# Shaping a minibinder against a 2Fe-2S domain

A cysteine at the end of a run of alanines marks this site on a 2Fe-2S iron-sulfur cluster binding domain-containing protein from a Gammaproteobacteria bacterium. The binder has 67 residues. Every structure and effect described here comes from computer prediction, not experiment.

Target: MPVVIYIDADDTRHEIDVEAGYSLMEGAFNHRLKGMLAECGGAAACGTCHSYIEAGWLERLPTIEDLEEAMLCAVPGRRSNSRLACQIRVTEDLDGIILRIADN

Starting binder: SAKLDRIATELENEFMYVFKRSKNKIEVIELFMNAAKWLLKKYPKEKRFVRRMKELLRFMRELRRQL

A model of the two together, with the target as the first chain:
């Protein structure tokens, strides 16, 4: 089972088992991690799932599609390693991925 | 194009889903309006897509006015 490492807004590290097929956002939401959305119920690109993907992992992710890009351009604090956690499905090759939940 | 029709449909559906469930309705409107504006800048000459984005923007502005 893939392990996802979330770093929350308080710099606390959470190592969470997330079954392949769930999104990175669903892993954080189902474990009630601080800073990862509550407003959109875990289903949509609502900006509250904005995360920074740690170096080395970003290159392994699928290409950002136009909808995700449009939403990322609307969120504050976008960086070159920004992704929307709800748009990334956990796969076996993402075991150990590290992301920081963005403030907001 | 078929790609742009899918993007427009996805944006419209995601907005309605999130808006219905969010406590922060104004923030949701602002986020999706900015995303629609970004897409308009990227595809300014795609007539059908531009019309759909402008209609969505008008709809969201009206929802915001009602809040």
């Amino acid at each position: 089972m893939p392990v996802v490492i979330y770093i929350d807004a308080d710099d606390t590290r959470h190592e969470i088992d997330v079954e392949a097929g769930y999104s990175l956002m669903e892993g954080a939401f189902n474990h009630r991690l601080k800073g990862m959305l509550a407003e959109c119920g875990g289903a949509a690109a609502c900006g509250t799932c904005h995360s920074y993907i740690e170096a080395g992992w970003l290159e392994r992710l699928p290409t950002i599609e136009d909808l995700e890009e449009a939403m990322l351009c609307a969120v504050p604090g976008r960086r070159s390693n920004s992704r929307l956690a709800c748009q990334i499905r956990v796969t076996e090759d993402l075991d150990g991925i590290i992301l920081r939940i963005a403030d907001n | 194009s078929a790609k742009l029709d899918r993007i427009a449909t996805e944006l419209e559906n995601e907005f309605m889903y999130v808006f219905k469930r969010s406590k922060n309705k104004i923030e949701v409107i602002e986020l999706f309006m900015n995303a629609a504006k970004w897409l308009l800048k990227k595809y300014p000459k795609e007539k059908r897509f531009v019309r759909r984005m402008k209609e969505l923007l008008r709809f969201m502005r009206e929802l915001r006015r009602q809040l």

That cysteine, target C46, lies in a loop spanning A38 to G47. The site also includes a helical stretch, D66 to A74, which the binder's second helix lies against. Each variant mutates the binder and is compared with the reference, the best design so far. Mutations are dropped unless they enter the reference.

## Variant 1

What is the predicted verdict on E10F with N34M?

Result: Detrimental. In the reference, E10 grazes target L67 and N34 rests on target A74. Both polar side chains become hydrophobic, but with no reliable pose for the variant, contacts cannot explain the decline.

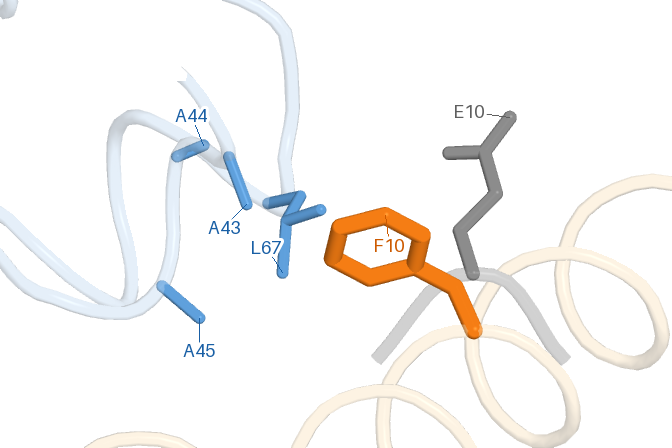
E10F near target A43–A45 and L67, with the old side chain gray, the new one orange and target residues blue. These views use one predicted model apiece and draw its polar contacts as dashes; the text goes by what most predictions agree on, which may be fewer bonds.

## Variant 2

Is the L11F, Y43Q variant predicted to bind more strongly than the reference?

Result: No, far more weakly, and its placement is uncertain. L11 ordinarily sits against target L67, while Y43 lies on target D66 and hydrogen-bonds to it. Shorter glutamine may miss that bond, though neither mutation is isolated.

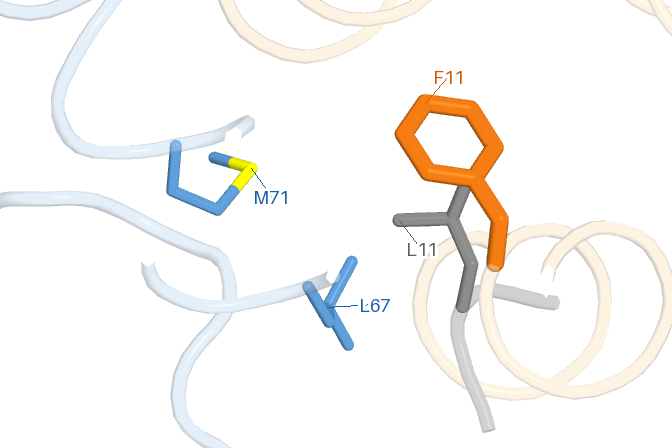
L11F beside target L67 and M71.

## Variant 3

Is the V18A, R21Y variant a stronger binder in the model?

Result: No, it binds about as well. Alanine only brushes target C40 and C46, where V18 nestles. R21 has no consistent partner, and tyrosine just reaches target E39 and C40. Either valine's packing matters little or the changes offset each other.

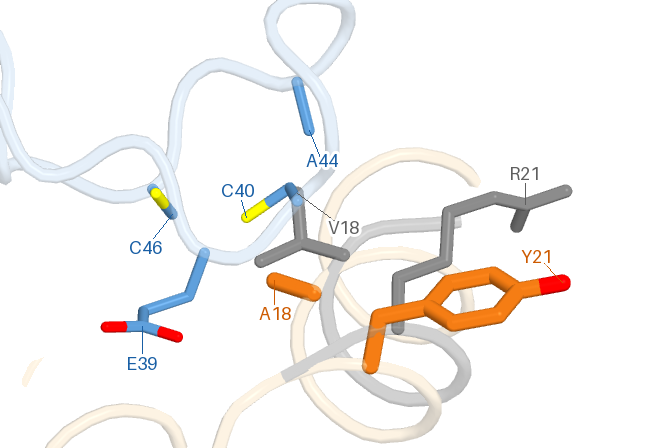
V18A and R21Y near target E39, C40 and C46.

## Variant 4

Do L11N and E14M leave predicted binding unchanged?

Result: No, it falls sharply, with no dependable pose. In the reference, E14 only skims target A43–A45, whereas L11 meets target L67. Polar asparagine is plausibly a poor partner for that leucine.

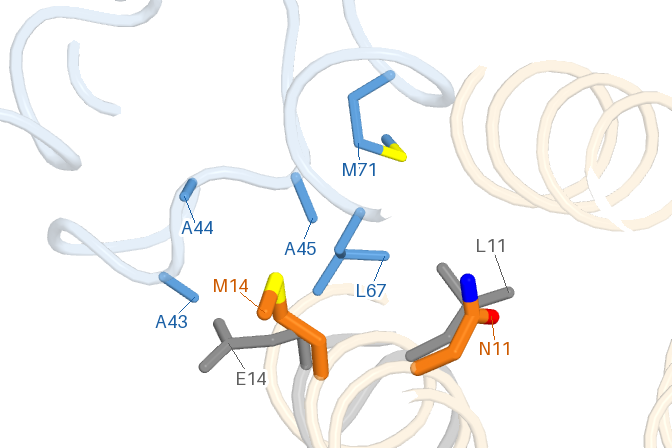
L11N and E14M near target A43–A45, L67 and M71.

## Variant 5

How do E10L and A35W fare in the prediction?

Result: They are strongly detrimental, and the model cannot place the binder confidently. E10 is peripheral, but A35 presses its methyl group against target A70 and M71. Tryptophan probably lacks room there.

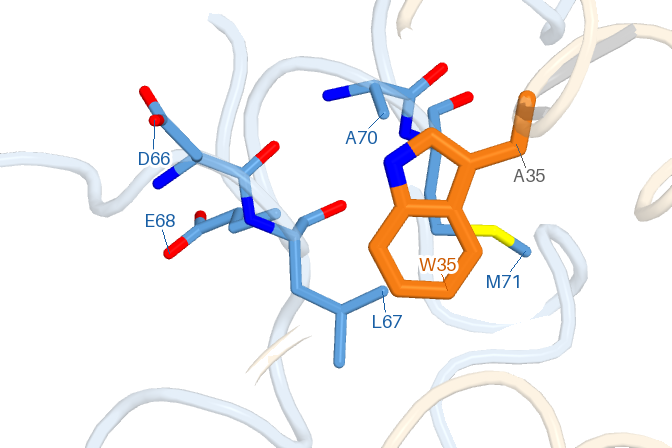
A35W overlaid on the reference pose, near target L67, A70 and M71.

## Variant 6

Is the A35E, K42Y variant expected to outbind the reference?

Result: No, it is much weaker, without a trustworthy pose. A35E brings a charge toward nonpolar target A70 and M71, and K42Y removes the positive charge that forms a salt bridge with target D66. Either could be costly.

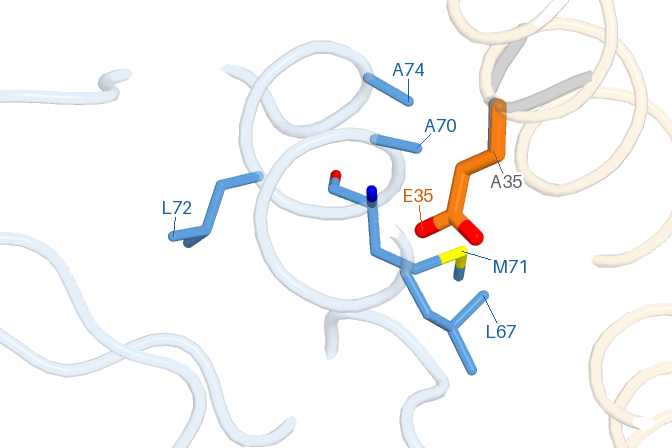
A35E overlaid on the reference pose, near target A70, M71 and A74.

## Variant 7

Do E14L and A35N make a stronger predicted binder?

Result: No, a far weaker one, with no clear docking position. Leucine replaces a glutamate at the edge of the target loop. Asparagine is larger and more polar than A35, so it may fit poorly against target A70 and M71.

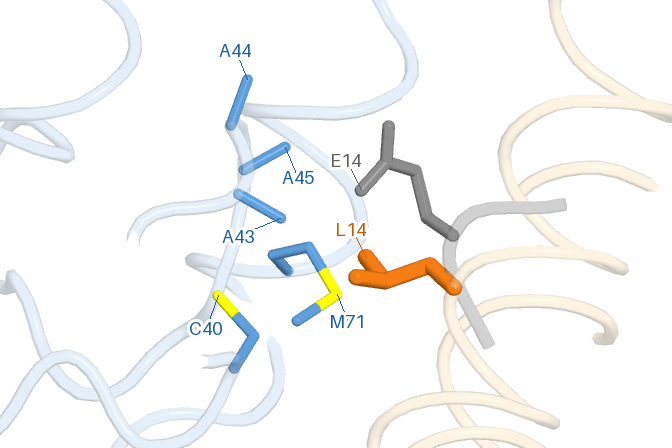
E14L beside target C40, A43–A45 and M71.

## Variant 8

Is modelled binding unchanged by S22N, W38R and L39Y?

Result: No, it drops steeply and the pose becomes uncertain. Loop residue S22 hardly reaches target E39, but W38 covers target E69, A70 and C73, and L39 also meets A70. Disturbing this packing seems the likelier cause.

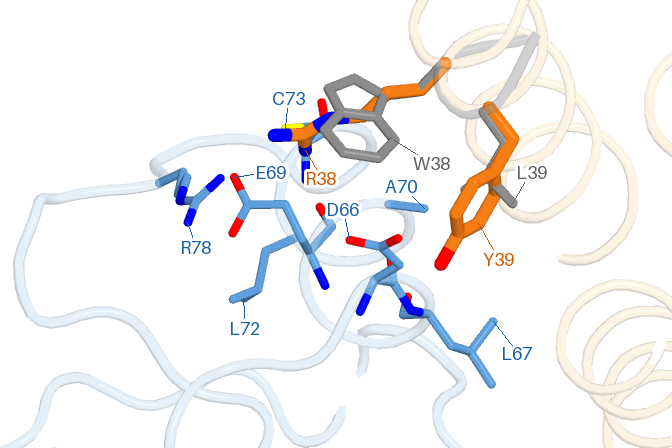
W38R and L39Y overlaid on the reference pose, near target D66, E69, A70 and C73.

## Variant 9

What is the computed verdict on V18H with A35M?

Result: Heavily detrimental, with no convincing pose. Histidine adds bulk and polarity where V18 meets target C40 and C46. Methionine keeps position 35 nonpolar, so any trouble it causes against target A70 and M71 probably comes from size.

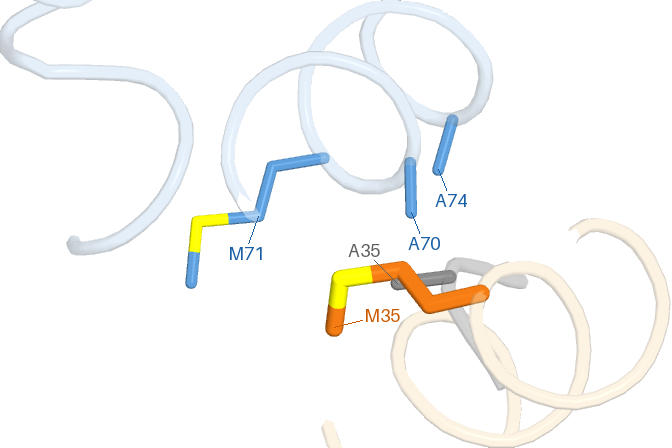
A35M against target A70, M71 and A74.

## Variant 10

Is the V18Y, S22K, W38H variant predicted to beat the reference?

Result: No, it is weaker, and its geometry is unresolved. Positions 18 and 22 grow beside the target loop, while histidine offers less surface than W38 for covering target E69, A70 and C73. Their effects cannot be separated.

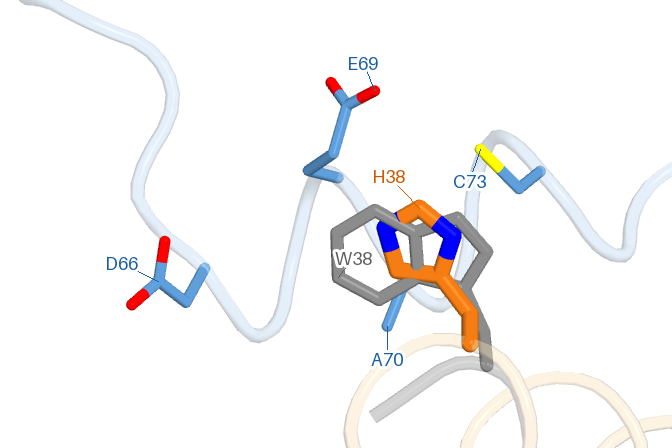
W38H near target D66, E69, A70 and C73.

## Variant 11

Is the L11N, F32Y, A35V variant expected to bind more tightly?

Result: No, much less tightly, with no settled pose. All three positions face the nonpolar patch of target L67, A70 and M71. L11N and larger residues at 35 recur in poor variants, which makes them the leading suspects.

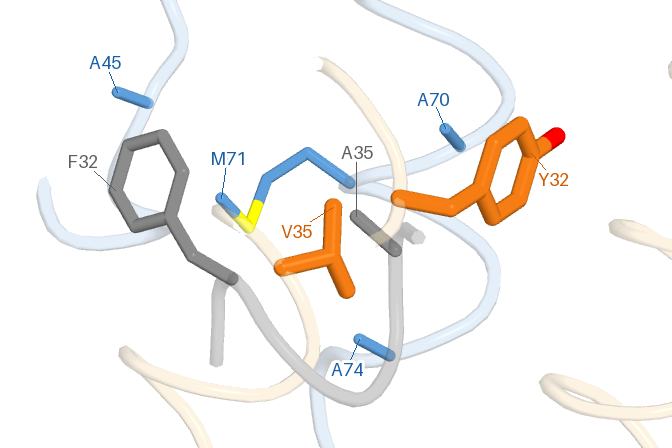
F32Y and A35V near target A45, A70, M71 and A74.

## Variant 12

Do E10R, L31M and N34K leave predicted binding as it is?

Result: No, it rises. Where E10 only grazes target L67, the longer arginine lies against it and hydrogen-bonds to target Q87. M31 keeps leucine's contacts with target C46, M71 and A74 but loses V75, and K34 stays on A74. The new bond may help, as may added positive charge near an acidic target. All three mutations enter the reference.

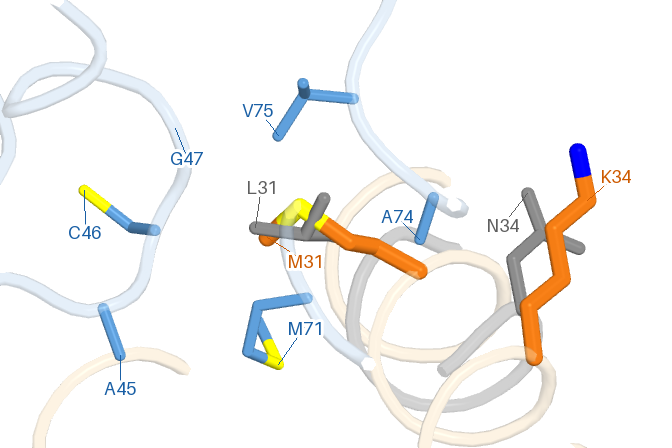
L31M and N34K near target C46, M71, A74 and V75.

## Variant 13

What does the model make of E14G with F32Y?

Result: The pair is beneficial and joins the reference. E14 now rests on target A45, a contact that glycine gives up. F32 touches target A45 and M71; tyrosine keeps M71 and hydrogen-bonds to A45's backbone. That bond, or losing the glutamate, could explain the gain.

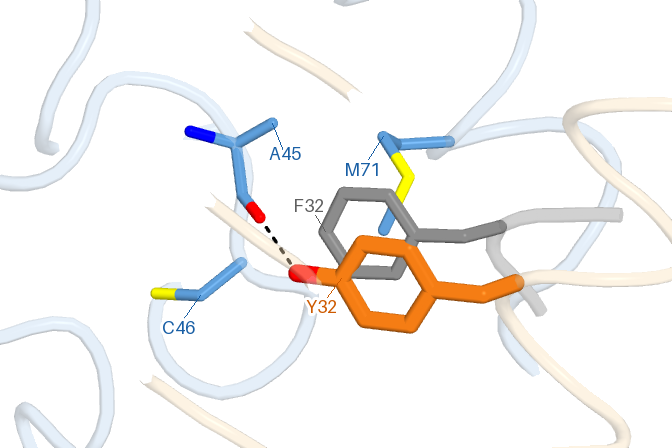
F32Y beside target A45, C46 and M71.

## Variant 14

Does the Y17S, V18A variant bind more strongly than the reference in the prediction?

Result: Yes, and it becomes the reference. Y17 lies on target C40 and G41; serine keeps C40 and hydrogen-bonds to the backbone of target E39. Position 18, now touching target E39 and C40, retains only E39 as alanine. Smaller side chains may let the first helix approach the loop more closely.

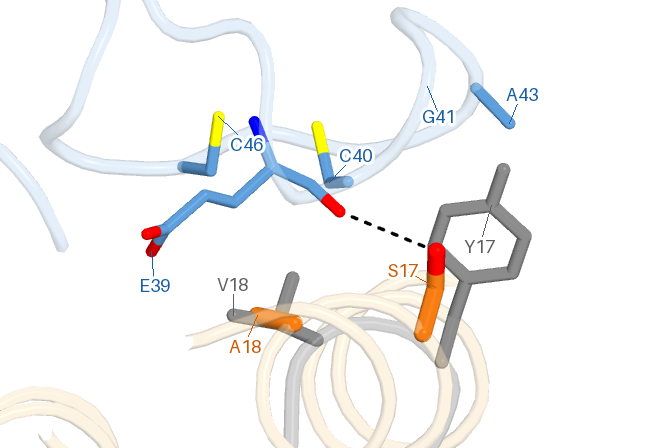
Y17S and V18A beside target E39, C40 and G41.

## Variant 15

Do L11F and Y32M give a stronger modelled binder?

Result: No, an equivalent one, so the reference stays. F11 keeps leucine's hold on target L67. M32 touches target A45 and M71 but loses tyrosine's hydrogen bond. Meanwhile, binder R21 gains a bond to target E39's backbone, perhaps compensating, and binder M31 trades target G47 and M71 for V75. Tolerance of L11F here casts suspicion on Y43Q in variant 2, though the backgrounds differ.

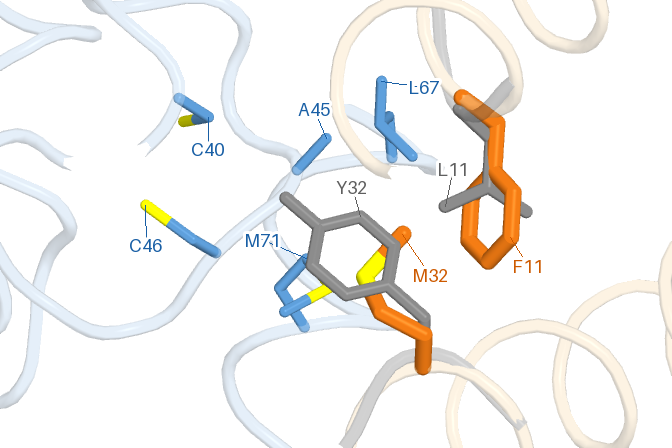
L11F and Y32M near target A45, C46, L67 and M71.

## Variant 16

Does predicted binding hold steady with K23R, M31E and L39Y?

Result: No, it plunges, leaving no credible pose. Loop residue K23 has no regular target partner. M31E puts a charge where methionine meets target G47, M71 and A74, and L39Y enlarges a side chain that sits against target D66 and A70. Either could spoil the fit.

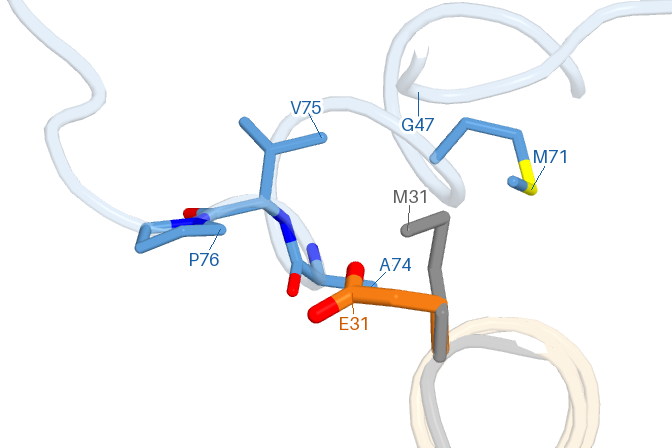
M31E overlaid on the reference pose, near target G47, M71, A74 and V75.

## What this target wants

The best design is variant 14, carrying E10R, E14G, Y17S, V18A, L31M, F32Y and N34K. It is predicted to bind far better than the start, with a confidently modelled interface.

Final binder: SAKLDRIATRLENGFMSAFKRSKNKIEVIEMYMKAAKWLLKKYPKEKRFVRRMKELLRFMRELRRQL

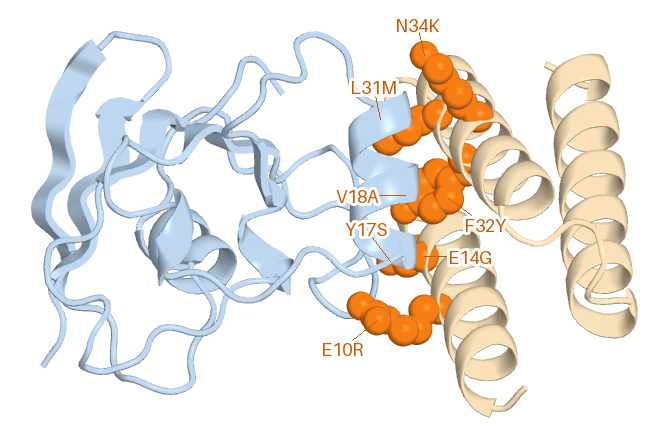
The final complex, with the target pale blue, the binder pale orange and side chains changed from the start as orange spheres.

Mutations always came in groups, so preferences at single positions are inferences. Against the target helix, the predictions favor a nonpolar core: leucine or phenylalanine at binder position 11, methionine or leucine at 31, alanine at 35, tryptophan at 38 and leucine at 39. Around it, they favor binder K3 and K42 in salt bridges with target D66, binder Y43 hydrogen-bonded to that same aspartate, and binder R10 reaching target Q87.

Facing the target loop, the favored designs have small residues at 14, 17 and 18, with binder S17 and Y32 bonding to the target backbone, although methionine also serves at 32.

The predictions argue most consistently against anything larger than alanine at 35. They also discourage asparagine at 11, glutamate at 31, tyrosine at 39, and replacing W38 or the partners of target D66.